# Swapping side chains on a minibinder for 3-deoxy-8-phosphooctulonate synthase

The binder covered a largely hydrophobic patch of strands and neighbouring helices, edged with charged residues, on bacterial 3-deoxy-8-phosphooctulonate synthase. All structures and binding outcomes here were computed, not measured.

Target sequence: MLDVIQIPAFLCRQTDLLVAAARTGKPVTVKKGQFLAAWDMGNVVDKLRQAGNDRIILAERGASFGYNNLICDLRSLGLMRNLGCPVMLDVTHSLQLPGGQGTSSGGMREFIAPLARAGVAFGVDALFMEVHDRPAEALSDAANSFDLAELPALLEQLKRIHAVVQHG

Starting 88-residue binder: HHHNIVVTVRVEIDGDIVTLTILIRPGRGRTHVVWATYRRGDGIRIPVLVRNDDDELVVVIVRAEDDPDDPDAVIVTVRIEVLERDHR

Predicted structure:
């Protein structure tokens, strides 16, 4: 039986939770809080390792920049990877507008592919994205998902980008 | 709650680089995609936590490692576990 402990972004600095998760001996995924700098995750990783767990994945899912806005600071990917953990970039949630006001505009969905390409070009270990088979017909949060029909073309681009940067 | 979670893993090997494309369908219409690369010999373990249509937490762990008996192959193991229902 294999269980995974995910620590959500808003709890990522809660020492008691981190220690409890580490002591399970299970893999732990920690999403970076939107108000933390990437190097602050060093303290999170240290707490997990001090408690005996080094099976850690760090996830970037956007940082606060201005009011009601998240941006993806690509430097965070490198800074967190230098902590000795695999790094995942969430290209769907990193571009969210705060406040729970979903948008049906194609603008947010329009940026998923470019952000995924930028993440691979930077050198992330993994990408996460939410995909929907008919997002253009959705009237809810699913409208901000990537279109499943476009996924094969994107993945081919990601493969090519990855190959280019491997030689550098 | 006999809702099945479908996990599809596609593996591409190009020299020393292994690329995984993991599709997780925890419910209707939604697909979570994880795209990951690793260098052969290192292996990879990717835990993904998702919610299904019954609002249950589900853990999908994809592990890939070299096949010791076939240098051109990778062994992929997928484990799926439904955790406690969220009582909120």
């Amino acid at each position: 039986m294999l269980d995974v402990i995910q620590i959500p972004a808003f709890l990522c600095r809660q020492t008691d939770l981190l220690v409890a998760a580490a002591r399970t001996g299970k893999p732990v995924t920690v999403k970076k809080g939107q108000f933390l700098a990437a190097w602050d995750m060093g303290n999170v990783v240290d707490k997990l390792r001090q408690a005996g767990n080094d099976r850690i994945i760090l996830a970037e899912r956007g940082a606060s920049f201005g009011y009601n806005n998240l941006i993806c600071d690509l430097r965070s990917l490198g800074l967190m990877r230098n902590l000795g953990c695999p790094v995942m970039l969430d290209v769907t949630h990193s571009l969210q507008l705060p406040g729970g006001q979903g948008t049906s505009s194609g603008g947010m969905r329009e940026f998923i592919a470019p952000l995924a390409r930028a993440g691979v070009a930077f050198g992330v270990d993994a990408l996460f994205m939410e995909v929907h088979d008919r997002p253009a017909e959705a009237l809810s949060d699913a409208a901000n998902s990537f279109d499943l029909a476009e996924l094969p073309a994107l993945l081919e681009q990601l493969k090519r980008i990855h190959a280019v940067v491997q030689h550098g | 709650h006999h809702h099945n979670i479908v996990v599809t893993v596609r593996v591409e090997i190009d020299g020393d680089i292994v690329t995984l494309t993991i599709l997780i369908r925890p419910g209707r219409g939604r697909t979570h995609v994880v795209w990951a690369t690793y260098r052969r010999g290192d292996g990879i373990r990717i835990p993904v936590l998702v919610r299904n249509d019954d609002d249950e937490l589900v853990v999908v762990i994809v592990r890939a490692e070299d096949d010791p008996d076939d240098p051109d192959a990778v062994i992929v193991t997928v484990r799926i576990e439904v955790l406690e229902r969220d009582h909120r």

In the starting model, the binder's third strand paired with the target backbone from D125 to V131, and binder W35 lay against target V120, L127, L158 and H162. The binder's fourth and fifth strands covered the region around target V4, P27 and I57. Each mutant was made from the best design so far, called the baseline, and compared with it.

## 1. I17E, H32F, T37V and I46E

Binder H32 rested on target F128 and E130, while T37 paired with the target backbone at D125 and touched H162. I17 grazed target H162 and Q166, and I46 grazed target M88.

One would expect this mutant to bind more weakly than the baseline, and it was dropped. It could not be placed reliably on the target, so contacts offered no explanation.

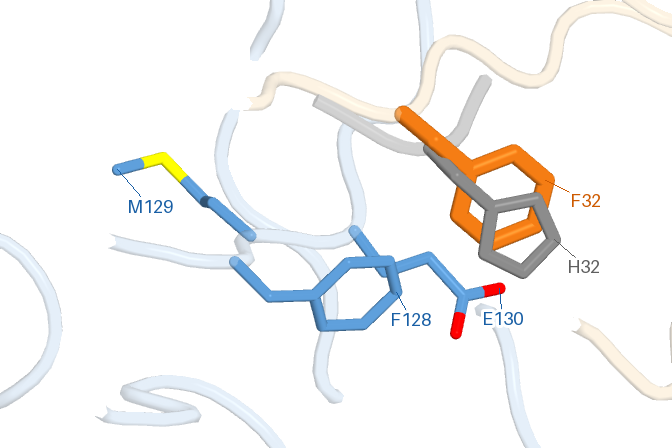
Binder swap H32F beside target F128, M129 and E130, with the old side chain gray, the new one orange and target residues blue. Dashes in these pictures mark polar contacts in a single prediction; a bond that most other predictions lack is treated as absent in the text.

## 2. W35K and A36Y

Binder W35 occupied the hydrophobic site around target L127 and L158, and A36 sat against target A126.

With both swaps, binding was expected to fall far below the baseline, which was kept. No dependable pose emerged. Burying a lysine or crowding the alanine's space could each have been costly.

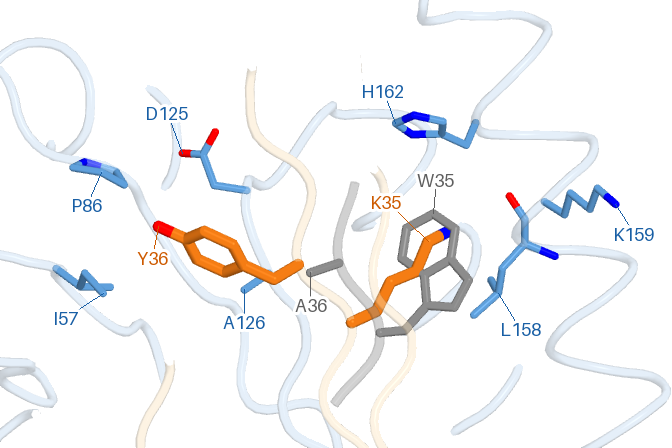
Binder swaps W35K and A36Y near target A126, L158, K159 and H162.

## 3. V59R

Binder V59, on the fifth strand, only brushed target V4.

The predicted binding outlook was positive, and V59R entered the baseline. Arginine lay against target V4 and hydrogen-bonded to its backbone, while binder I17 gained contact with target Q166. The longer, polar side chain probably bridged a gap that valine could not.

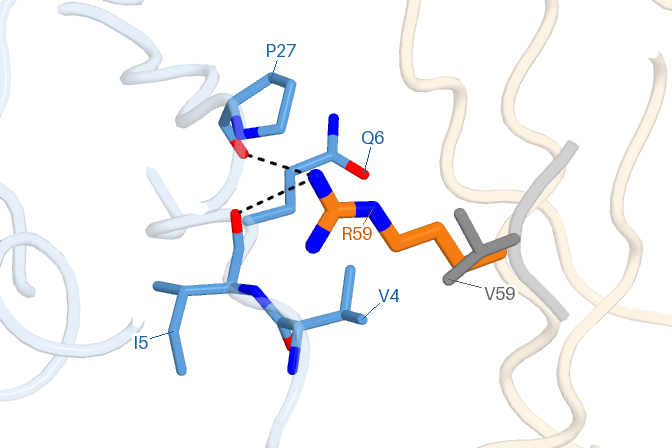
Binder swap V59R with target V4, I5, Q6 and P27.

## 4. T31I

Binder T31, on the third strand, touched target V131 and shared a backbone hydrogen bond with it.

Taken alone, T31I was predicted to bind more tightly than the baseline, and it was carried forward. Isoleucine kept both interactions and also reached target H132 and L148. A larger, nonpolar side chain apparently suited the valine and leucine there, and its branched shape remained well suited to a strand.

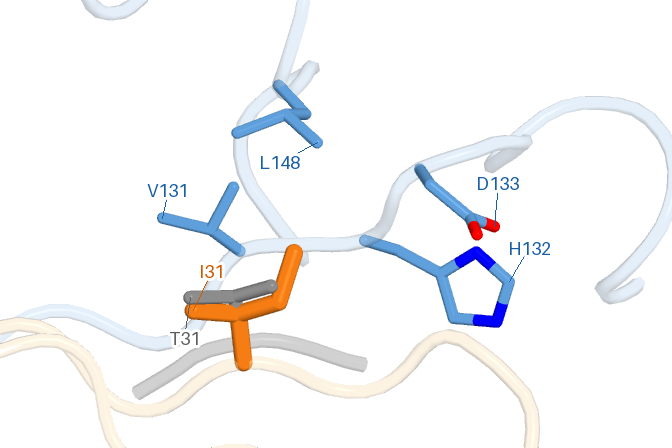
Binder swap T31I with target V131, H132, D133 and L148.

## 5. E12Y, W35D, R45E and L83K

Binder E12 formed a salt bridge with target K159, W35 filled its hydrophobic site, and R45 lay against the similarly charged target R55. Binder loop residue L83 had no lasting contact.

One would expect weaker binding from this mutant, so the baseline stood. E45 gained a salt bridge with target R55, but Y12 merely touched target K159, and K83 stayed free. D35 kept its backbone bond yet packed only against target L155. Replacing a large ring with a small charged group was the likeliest cost, though it was not isolated.

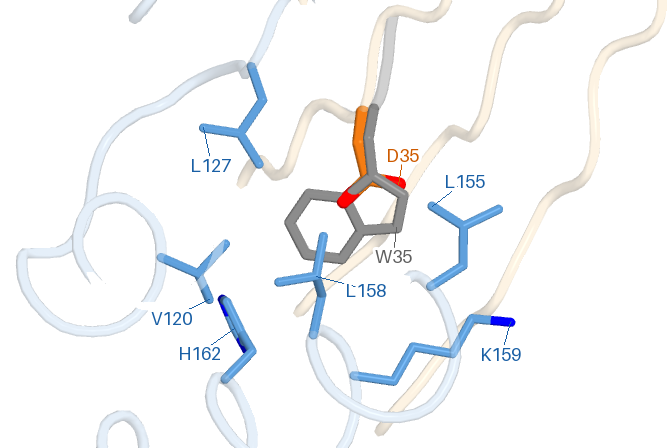
Binder swap W35D among target V120, L127, L155, L158 and H162.

## 6. I17P and V33I

Binder I17 touched target H162. V33 paired with the backbone of target M129 and nestled against M129 and V131.

Once both swaps were made, expected binding dropped sharply, and the mutant was discarded. Its placement was too uncertain to read contacts from. Proline, lacking a backbone NH, may have disrupted the binder's second strand, or isoleucine may have crowded the interface.

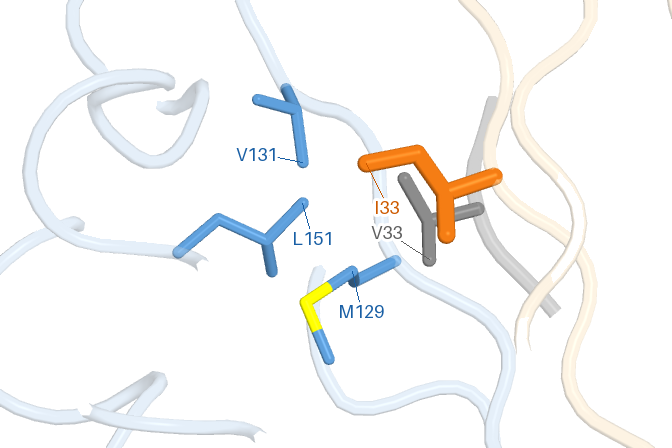
Binder swap V33I, laid onto the earlier design's pose, with target M129, V131 and L151.

## 7. R45A and P47N

On the binder's fourth strand, R45 still pressed against target R55, and P47 touched target P27 and I57.

The computed outlook was favorable, and both swaps joined the baseline. A45 rested on target P27. N47 touched target M1 and P27, hydrogen-bonded to the P27 backbone, and used its own backbone to bond with target T29. Relief of charge repulsion and the new hydrogen bonds could both have contributed.

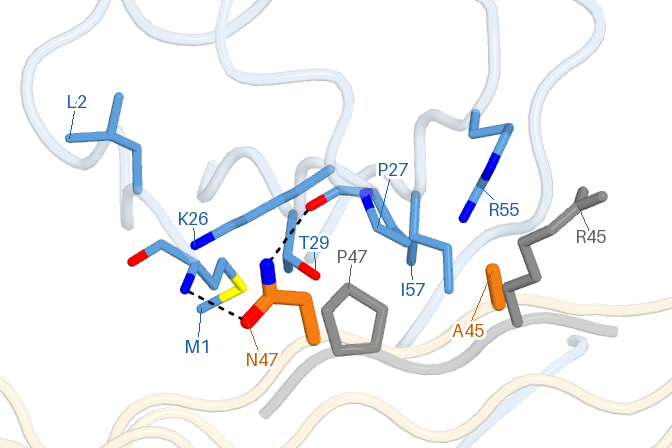
Binder swaps P47N and R45A with target M1, P27, T29, R55 and I57.

## 8. R59Q

Binder R59 now touched target M1 and bonded to its backbone, close to the positive target K26.

By itself, R59Q was predicted to bind about as tightly as the baseline, so arginine stayed. Glutamine and binder N47 both met target I5, while I46 gained target M88 and L49 gained target Q6. A long polar side chain seemed sufficient here, even without a charge.

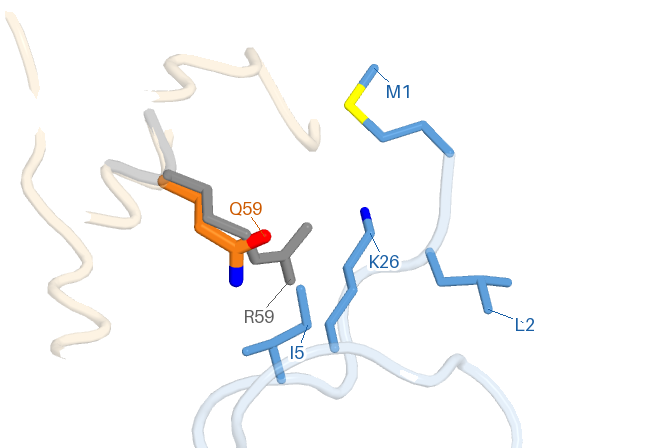
Binder swap R59Q with target M1, L2, I5 and K26.

## 9. W35F

Binder W35 spanned target V120, L127, L155, L158, K159 and H162.

One would expect this mutant to hold the target less tightly, and it was set aside. Phenylalanine kept the backbone bond and most neighbours but lost target H162. Tryptophan's larger ring probably filled the site better, and new contacts from binder E12, T21 and V48 did not appear to compensate.

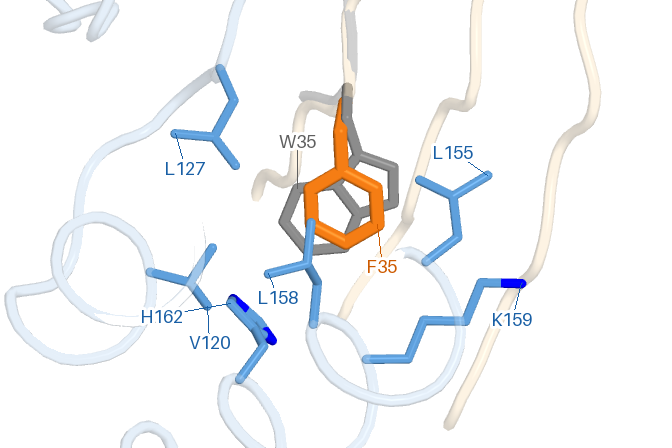
Binder swap W35F among target V120, L127, L155, L158, K159 and H162.

## 10. R63A

Binder R63, on the fifth strand, held its positive charge near target R55.

With alanine in place, binding was expected to stay level, and the baseline was unchanged. A63 scarcely reached target R55. Removing this repulsion without adding an attraction apparently achieved little.

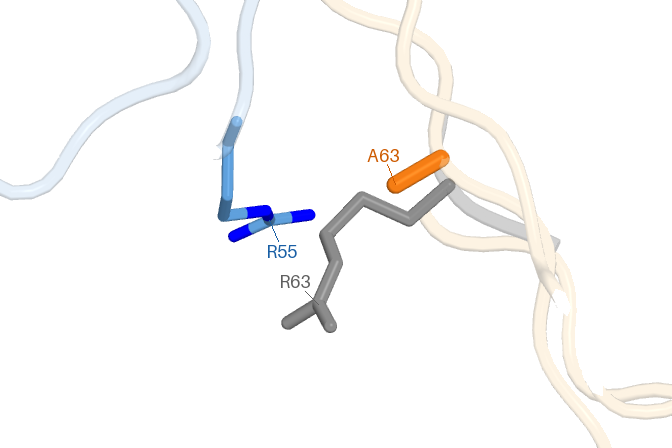
Binder swap R63A beside target R55.

## 11. R28K, R30H, L49Y and R59K

Binder R28 skimmed target H132, and R30 skimmed target V131 and H132. L49 and R59 both touched target M1.

The predicted outlook was negative, and none of the swaps was kept. K28 made a backbone bond to target H132, and H30 touched target H132 and A142. Y49 bonded to the backbone of target D3, with which K59 formed a salt bridge. However, binder N47 lost its bond to target T29, and I61 left target P27. Those losses may have outweighed the gains, but no single swap could be blamed.

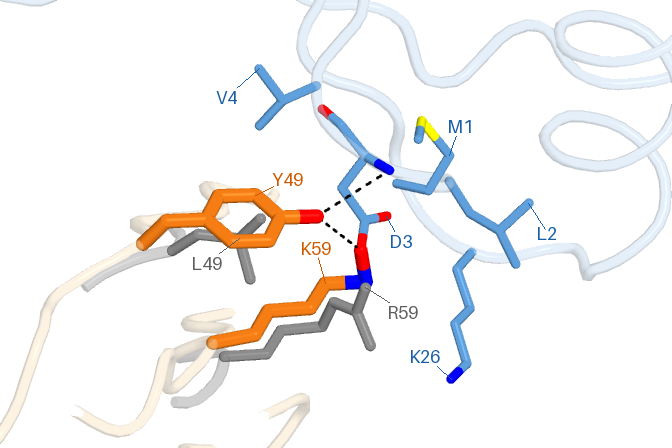
Binder swaps R59K and L49Y with target M1, D3, V4 and K26.

## 12. W35F and N47T

Binder W35 reached across its site to target H162. N47 touched target M1 and P27 and hydrogen-bonded to P27 and T29.

Taken together, these swaps were predicted to loosen binding, so the baseline remained. F35 lacked contact with target L155 and H162, and T47 kept the hydrogen bonds but lost the packing. W35F alone had already been unfavorable, leaving the effect of threonine unclear.

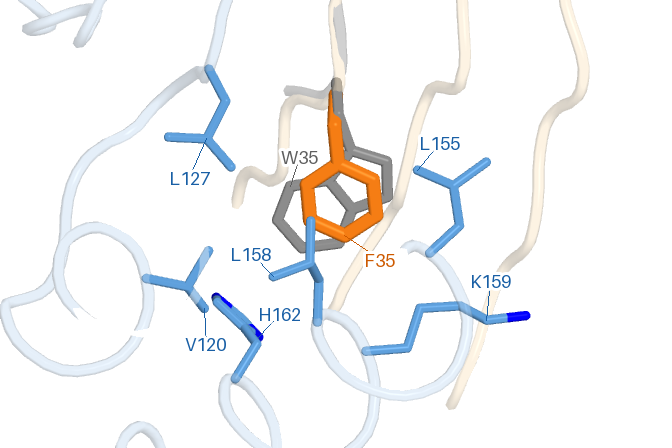
Binder swap W35F with target V120, L127, L155, L158 and H162.

## 13. H32K, W35F, I44F and R63E

Binder H32 lay on target F128 and E130, and W35 sat in its hydrophobic site. I44 just reached target I57, and R63 faced target R55.

One would expect tighter binding from this mutant, and all four swaps entered the baseline. K32 stayed on target F128 and formed a salt bridge with target E130, while E63 formed another with target R55. F44 covered target I57 and A126, and binder I46 settled against target I57 and M88. F35 lost target V120 and H162. Since W35F alone had been unfavorable, the gain probably came from some combination of the other three swaps.

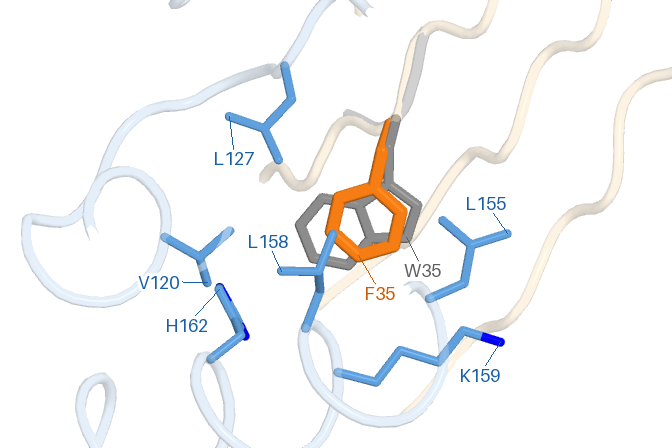
Binder swap W35F beside target V120, L127, L155, L158, K159 and H162.

## 14. I46L and L49I

Binder I46 touched target I57 and M88, while L49 made only glancing contact with target D3.

Once both swaps were included, binding was expected to match the baseline, and neither was adopted. L46 kept target M88 but lost I57, and I49 remained peripheral. Both positions seemed tolerant of similar hydrophobic shapes.

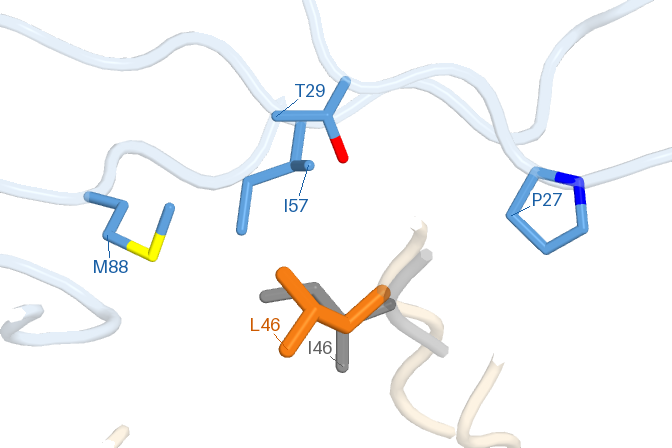
Binder swap I46L with target P27, T29, I57 and M88.

## 15. I46V

Binder I46 again started against target I57 and M88.

The modelled outlook was neutral, and isoleucine was retained. Valine touched only target M88. Elsewhere, binder I17 met target Q166, and packing on target P27 was gained by E63 and lost by N47. As with leucine, reaching target I57 from here appeared dispensable.

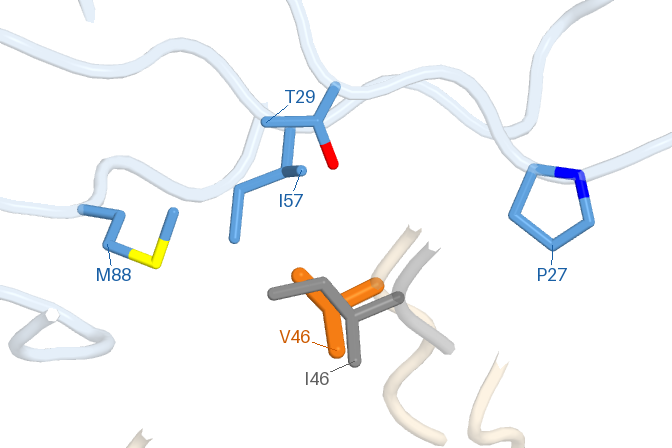
Binder swap I46V with target P27, T29, I57 and M88.

## The final design and what the target favored

The best design was mutant 13, predicted to bind far better than the start, with a confidently modelled interface. It carried T31I, H32K, W35F, I44F, R45A, P47N, V59R and R63E.

Final sequence: HHHNIVVTVRVEIDGDIVTLTILIRPGRGRIKVVFATYRRGDGFAINVLVRNDDDELVRVIVEAEDDPDDPDAVIVTVRIEVLERDHR

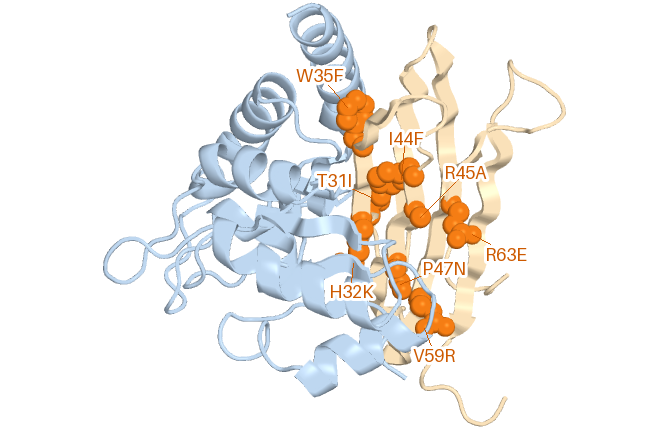
The whole final complex, with the target pale blue, the binder pale orange and side chains that differ from the start as orange spheres.

The predictions favored a binder strand paired with target D125 to V131 through binder positions 31, 33, 35 and 37. Position 31 preferred hydrophobic isoleucine to threonine. Position 35 suited a large aromatic ring, with tryptophan ahead of phenylalanine in the direct comparison. Position 59 suited a long polar side chain, and 46 accepted several aliphatic ones.

With support only from combined swaps, the predictions also favored an aromatic at binder position 44, a small residue at 45, a hydrogen-bonding residue at 47, and charges at 32 and 63 opposite to those of target E130 and R55. On similarly mixed evidence, they argued against a charge at binder position 35 or 46 and against proline within the binder's strands.